# Shaping a nanobody against a spore coat protein

A glutamate stands out on this face of the target, a spore coat protein: it carries a charge amid the valines, isoleucines and phenylalanines of the surrounding strands.

Target sequence: MRRKQFPDRTDWLSFFETWPDEGFERDMPIEYQDLTFRFENEEERFVVTMSLGVQEFSLKAIRKKDASVLGVYAFKTVRHVEIKKDRQHQKELLILLDGVERFVITIEITFLPSFCIMVKEHFSGE

Starting nanobody: EVKLVESGGGLVQPGGSLRLSCAASGRISSIYLTGWYRQTPGKQRDLVAGVANDGEHDYGDSVKGRFTISRDNTKNTVYLQMNSLKPEDTAVYYCAAHSLDLRTGDKYTYWGQGTQVTVSS

The two are predicted to dock like this:
């Protein structure tokens, strides 16, 4: 069984619970679209931008209390994106980046219940 | 910026052992993989061994069972223990640190200057 390389239109609308800024072309593969999603949890506001056809994904996290930037993250060489959890109060992504040789880099992002980002390096083996 | 200092090379007889060291300094938090490569004249650099920050590691086929890579996080140093050395292991050995800038997504590889390993009777 082959897993999908990227979540599709329905997956993203369910996950972010909002439309992206510039519309969402139904007849175009997800990787040909440049998408920006703006959403938030209780404490943080997020801007997620993806241009998956050129293997790019970025995230800006902002603390709502004082509008301070918690982080700006950019990922290139994005090989695969997986929605790990999509529940009312639990939203998590896994992003796989190319590494060197047989190693890969994984980025795990939690948006709900609170913001967390984890970077790990793995030997892929196959 | 990351600086790498290699040491431990030299001349050794077949069947002997050497231990290479690679000490890293600078912006070491951006490093996701540290490895040893080797190069003979006229050829491309080949991966000998690599170790990720989580301890996952890999070896080139020709050195499996003979070489061991290890990491000392308190010293920011990666070691290559080379046992049962053969004449074909003769090469310049380079330490490389592969880094990822999470803010820009840019990757960069930092190289040491190399250390000569010569296996000869």
């Amino acid at each position: 069984m082959r897993r999908k390389q990227f979540p599709d239109r329905t997956d993203w609308l369910s996950f972010f619970e909002t439309w992206p800024d510039e519309g969402f072309e139904r007849d175009m593969p997800i990787e040909y679209q440049d998408l920006t999603f703006r959403f938030e949890n209780e404490e943080e506001r997020f801007v997620v931008t993806m241009s998956l056809g050129v293997q790019e994904f970025s995230l800006k996290a902002i603390r709502k209390k004082d509008a301070s930037v918690l982080g700006v993250y950019a990922f290139k060489t994005v090989r695969h994106v997986e929605i790990k959890k999509d529940r009312q109060h639990q939203k998590e992504l896994l992003i796989l980046l190319d590494g060197v040789e047989r190693f890969v880099i994984t980025i795990e992002i939690t948006f709900l219940p609170s913001f967390c980002i984890m970077v790990k390096e793995h030997f892929s083996g196959e | 910026e990351v600086k790498l200092v290699e040491s431990g090379g030299g001349l050794v007889q077949p069947g002997g052992s050497l231990r290479l060291s690679c000490a890293a300094s600078g912006r070491i938090s951006s490093i996701y993989l540290t490895g040893w490569y080797r190069q003979t004249p006229g050829k491309q650099r080949d991966l000998v061994a690599g170790v990720a920050n989580d301890g996952e590691h890999d070896y080139g086929d020709s050195v499996k069972g003979r070489f061991t890579i290890s990491r000392d996080n308190t010293k920011n140093t990666v070691y290559l223990q080379m046992n049962s050395l053969k004449p074909e292991d003769t090469a310049v050995y380079y330490c490389a640190a592969h880094s990822l800038d999470l803010r820009t997504g840019d990757k960069y590889t930092y190289w040491g200057q190399g250390t000569q390993v010569t296996v000869s009777s």

Numbering runs sequentially along each chain, without an antibody scheme. Every structure and effect here is computed from a model of the complex, and none is measured. Each variant is made from, and compared with, the best design so far, called the working design.

## Y32L

Q: Binder Y32, in CDR1, rests against target V100, I105 and E121. What does leucine do here?

A: It is predicted to strengthen binding and enters the working design. L32 keeps target I105 and E121 and trades V100 for V119, while binder N53 gains a hydrogen bond to the E121 backbone. Leucine probably fits this patch better than a bulky ring.

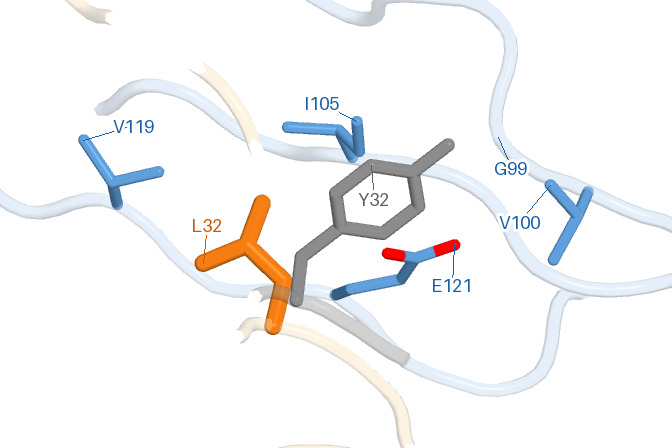
Y32L beside target V100, I105, V119 and E121, with the old side chain gray, the new one orange and target residues blue. Each close-up shows one of several predicted models, with close polar atoms joined by dashes; the text follows the consensus of the predictions, so the two can differ.

## L33N

Q: Binder L33, also in CDR1, touches target V100, F103 and E121. How does asparagine compare?

A: Predicted binding weakens sharply, so L33 stays. The variant cannot be placed reliably, perhaps because a polar amide is costly to bury against valine and phenylalanine.

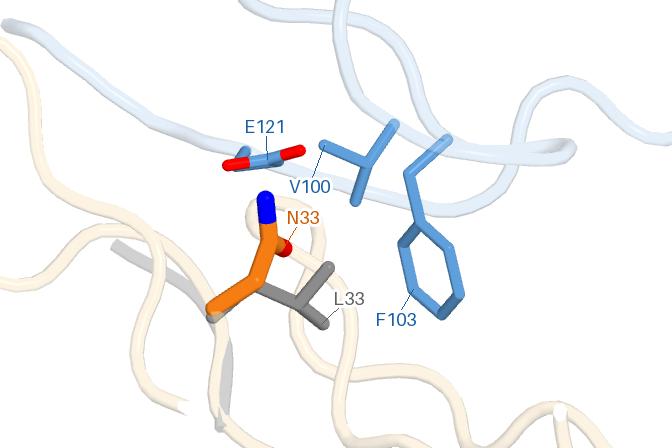
L33N laid onto the earlier pose, near target V100, F103 and E121.

## Y59P

Q: The backbone of binder Y59, in CDR2, hydrogen-bonds to target R102. What follows from proline?

A: Predicted binding hardly moves, and Y59 remains. Proline makes no steady target contact, but binder K64 also ceases to sit near the like-charged R102, so losses and gains may cancel.

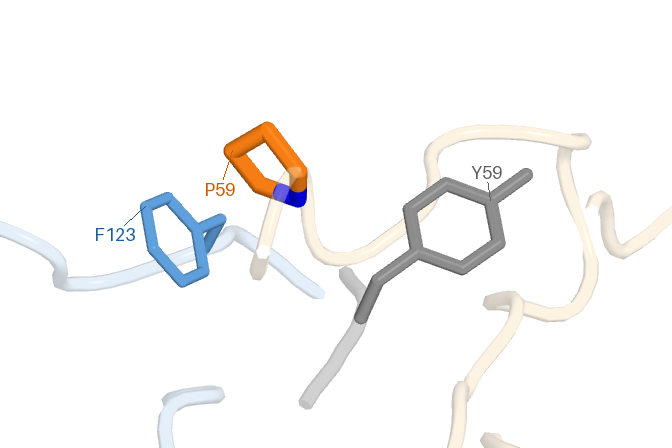
Y59P near target F123, with the old binder laid onto the new pose.

## L32I

Q: Binder L32 contacts target I105, V119 and E121. What happens with its isomer, isoleucine?

A: The replacement is predicted to weaken binding and is dropped. I32 retains I105 and E121 but misses V119, suggesting that branching nearer the backbone suits this spot less well.

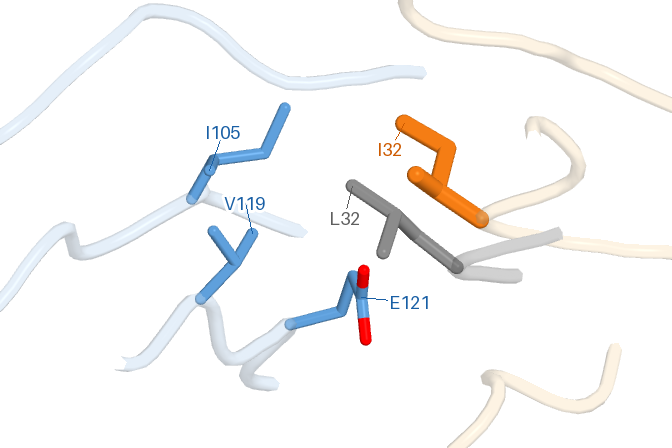
L32I with target I105, V119 and E121.

## L32Y+L100I

Q: Binder L32 meets target I105, V119 and E121, while binder L100, in CDR3, only grazes target L97, I105, I107 and V119. What if they become tyrosine and isoleucine?

A: The pair is predicted to weaken binding greatly and is set aside. No dependable complex emerges. L32Y alone would restore the starting design, which has a defined interface, so L100I probably adds to the damage.

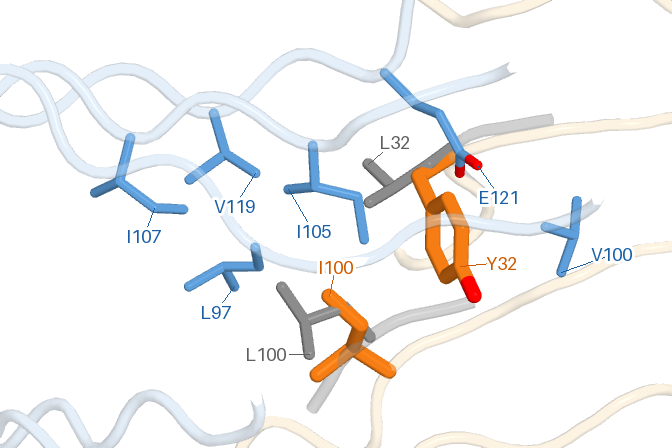
L32Y+L100I laid onto the earlier pose, among target L97, I105, I107, V119 and E121.

## A52S

Q: Binder A52, in CDR2, lies against target F103 and E121. What does adding a hydroxyl do?

A: Modelled binding strengthens, and S52 is carried forward. Serine keeps both contacts and hydrogen-bonds to the E121 backbone, plausibly securing the loop with little added bulk. Binder D54 gains a salt bridge to target K120 and a hydrogen bond to H122, and binder Y37 bonds to target E101.

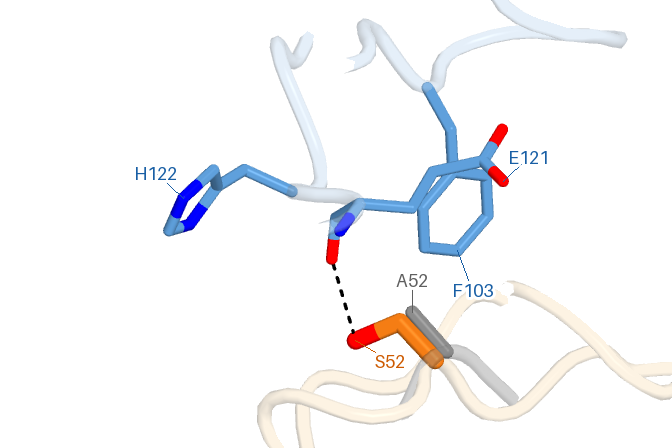
A52S with target F103, E121 and H122.

## L32Y+N53S

Q: Binder L32 touches target I105, V119 and E121, and binder N53, in CDR2, hydrogen-bonds to the backbone of the latter two. How do tyrosine and serine fare?

A: Together they are predicted to weaken binding, and neither is kept. Y32 loses V119, and S53 merely brushes E121. Poorer packing and lost hydrogen bonds could both contribute.

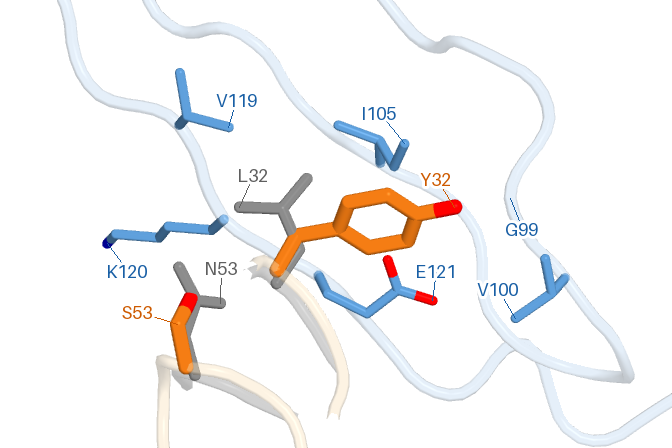
L32Y+N53S near target I105, V119, K120 and E121.

## D58E+D106E

Q: Binder D58, in CDR2, forms a salt bridge with target R102 and touches F103 and F123. Binder D106, in CDR3, pairs with target K76. What if both lengthen to glutamate?

A: Predicted binding is about the same, so the aspartates stay. E106 preserves its salt bridge, whereas E58 touches only F123. New contacts from binder H98 to target F103 and E121 may compensate.

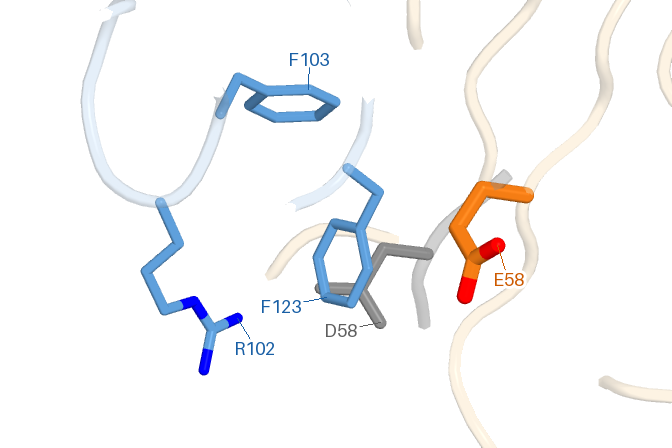
D58E with target R102, F103 and F123.

## G50Y+L100I

Q: Binder G50, in CDR2, scarcely reaches target F103, and binder L100 skims target L97, I105, I107 and V119. What comes of tyrosine and isoleucine, respectively?

A: Much weaker binding is predicted, and both are discarded. The model finds no trustworthy placement. Tyrosine may be too large for the space at glycine, but L100I is already suspect, so the blame cannot be assigned.

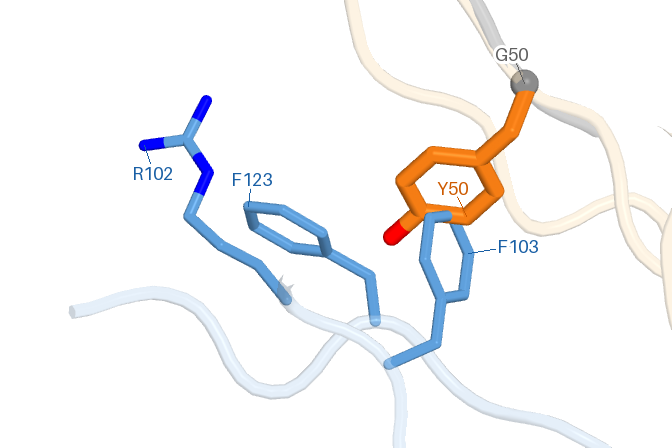
G50Y laid onto the earlier pose, near target R102, F103 and F123.

## L32Y

Q: With binder S52 in place, L32 still contacts target I105, V119 and E121. What does tyrosine alone do?

A: It is predicted to weaken binding, so L32 remains. Y32 misses V119, and binder N53 loses its hydrogen bonds to the target backbone. The ring may disturb how neighbouring CDR2 sits, even with N53 intact.

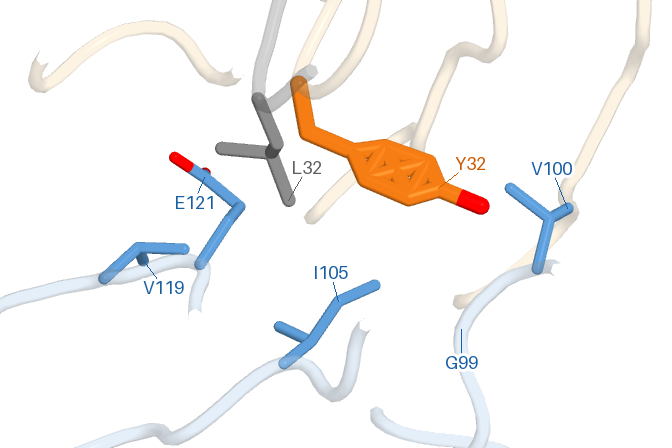
L32Y beside target V100, I105, V119 and E121.

## L33V

Q: Binder L33 sits against target V100, F103 and E121. How does the smaller valine compare?

A: Computed binding weakens, and the working design is unchanged. V33 holds F103 and E121 but loses V100, while binder D54 loses target H122. In this setting, the shorter side chain seems to seat the loops less well.

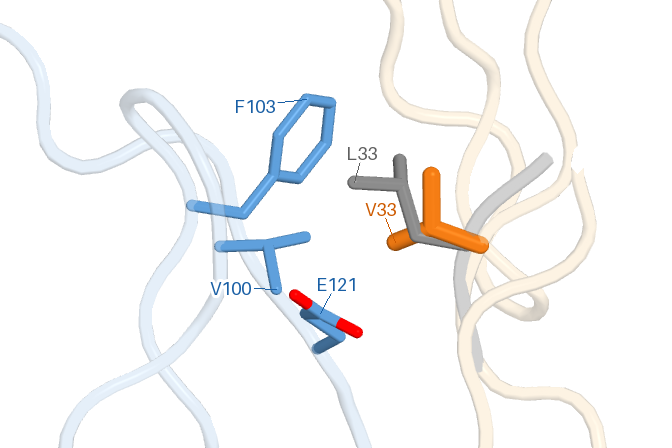
L33V with target V100, F103 and E121.

## G105S

Q: Binder G105, in CDR3, shares a backbone hydrogen bond with target A74. What happens with serine?

A: Predicted binding holds level, and G105 stays. Serine keeps that bond, adds others to the backbone of target A74 and K76, and touches F75 and K76. Contacts lost elsewhere with target V100 and E101 may offset these gains.

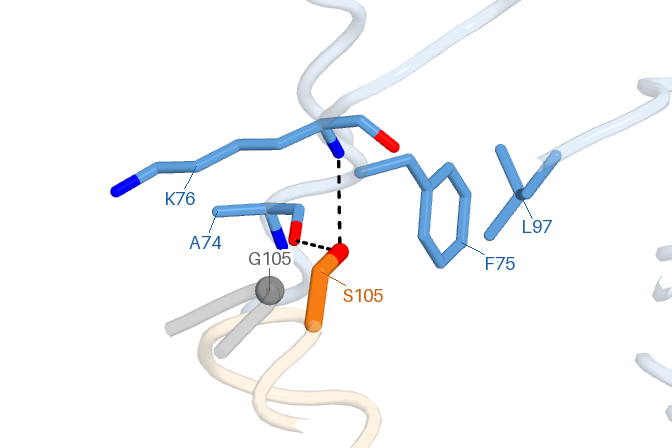
G105S with target A74, F75, K76 and L97.

## G105L

Q: What about leucine in place of the same glycine, whose backbone bonds to target A74?

A: This replacement is predicted to weaken binding severely and is not kept. No reliable arrangement is found. Since serine is tolerated, the likely difficulty is leucine's bulk where the two backbones meet.

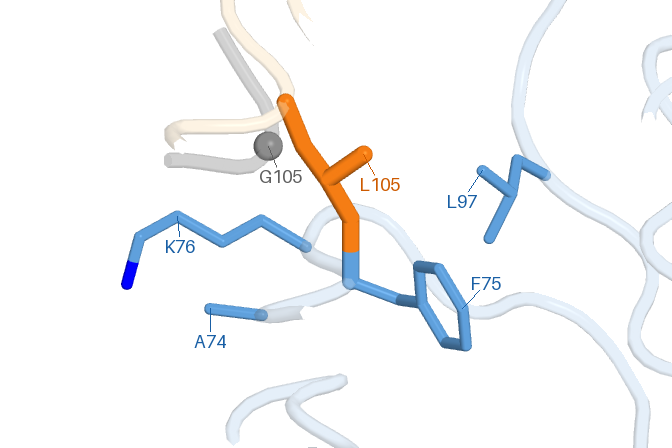
G105L laid onto the earlier pose, near target A74, F75, K76 and L97.

## K107I

Q: Binder K107, in CDR3, hydrogen-bonds to target T77 and the D98 backbone. What does isoleucine change?

A: Expected binding is essentially unchanged, and K107 is retained. I107 gives up those bonds and leans on target I105, so hydrophobic contact may substitute for polar contact.

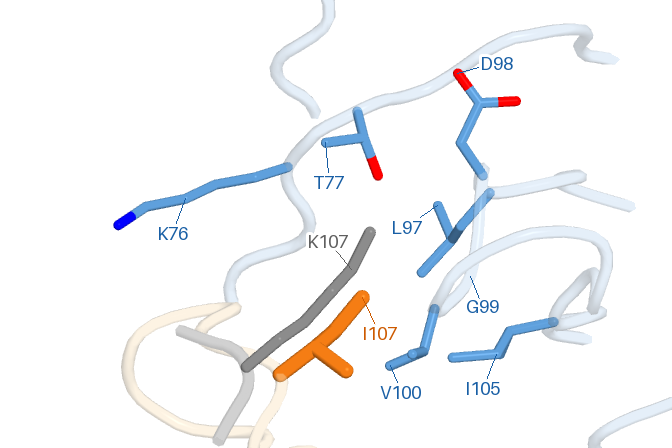
K107I near target T77, D98 and I105.

## L33W+R103Y

Q: Binder L33 contacts target V100, F103 and E121, while binder R103, in CDR3, lightly brushes target V72 and A74. How do tryptophan and tyrosine fare?

A: A large weakening of binding is predicted, and neither advances. The complex cannot be modelled with confidence. Tryptophan may overfill the space at position 33, though the two effects cannot be separated.

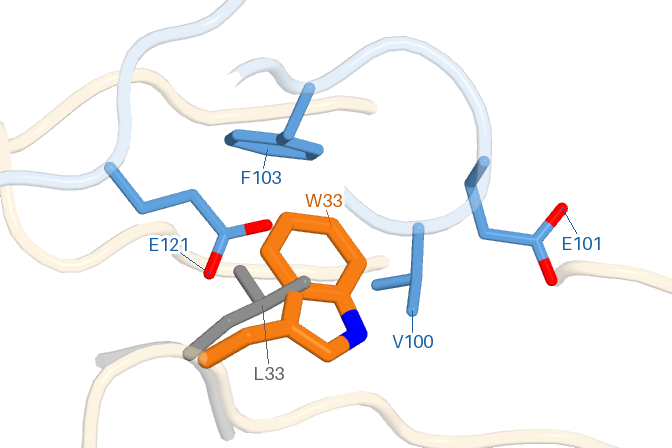
L33W laid onto the earlier pose, near target V100, E101, F103 and E121.

## L33V+E56D

Q: Binder L33 touches target V100, F103 and E121. Binder E56, in CDR2, contacts target H122 and F123 and hydrogen-bonds to the F123 backbone. What if both shorten by one carbon?

A: The pair is predicted to strengthen binding and joins the working design. V33 now reaches all of leucine's partners, and D56 releases H122 while keeping its F123 contact and bond. Because L33V alone fares worse, E56D makes the difference alongside valine, perhaps by letting the loops settle closer. Its effect alongside leucine is untested.

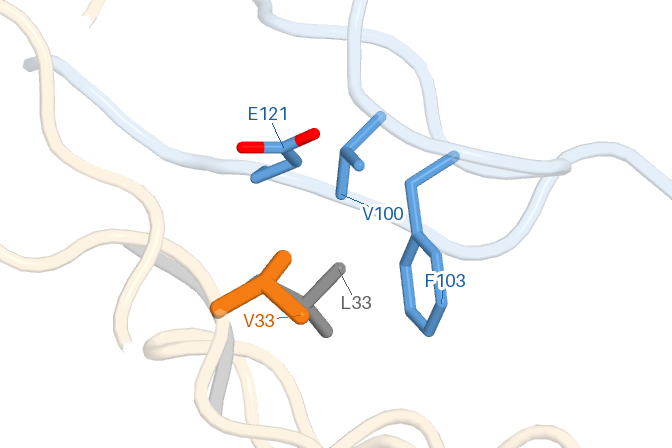
L33V beside target V100, F103 and E121.

## L102I

Q: Binder L102, in CDR3, touches target V119 and shares a backbone hydrogen bond with A74. What does isoleucine do?

A: Predicted binding becomes far weaker, so L102 stays. I102 keeps both interactions and adds target Y73 and F75, while binder Y37 loses its packing against target E101. These contacts do not explain so large a drop.

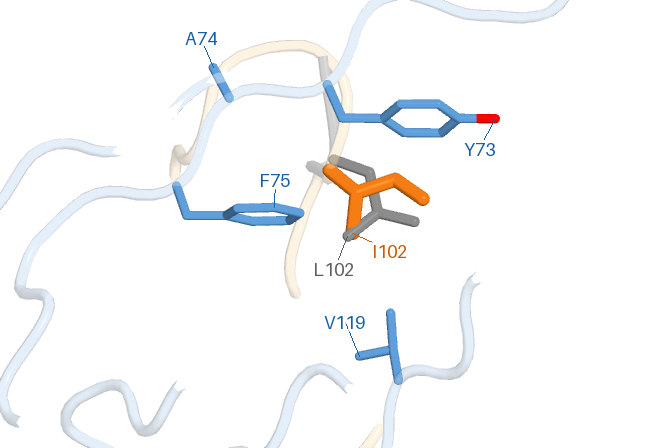
L102I with target Y73, A74, F75 and V119.

## Y32L+L33V+A52S+E56D

The best design overall carries these four replacements. It is predicted to bind far more strongly than the start, and its interface is modelled with confidence.

Final sequence: EVKLVESGGGLVQPGGSLRLSCAASGRISSILVTGWYRQTPGKQRDLVAGVSNDGDHDYGDSVKGRFTISRDNTKNTVYLQMNSLKPEDTAVYYCAAHSLDLRTGDKYTYWGQGTQVTVSS

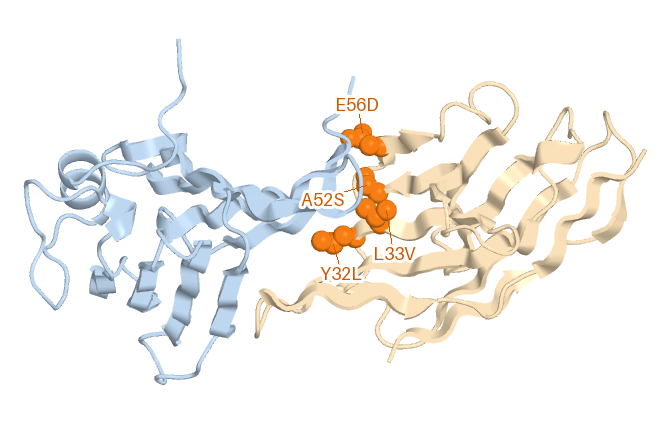
The whole final complex, with the target pale blue, the binder pale orange and side chains that differ from the start as orange spheres.

## What this target wants from a binder

In CDR1, the predictions favor moderately sized aliphatic side chains: leucine at binder position 32, reaching target I105 and V119, and leucine or valine at 33 against target V100 and F103. Valine comes out ahead only together with D56.

In CDR2, they favor compact polar residues along the target strand from V119 to F123. Binder S52, N53 and D56 hydrogen-bond to its backbone, and binder D54 pairs with target K120.

In CDR3, they favor leucine at 102, probably leucine at 100, and glycine or serine at 105, with 102 and 105 bonding to the backbone of target A74. Binder positions 58, 59, 106 and 107 tolerate the replacements tried, without predicted gain.

The predictions argue against tyrosine or isoleucine at 32, asparagine at 33, isoleucine at 102 and leucine at 105. Large aromatic residues at 33 and 50 are also suspect, although they appear only in paired replacements.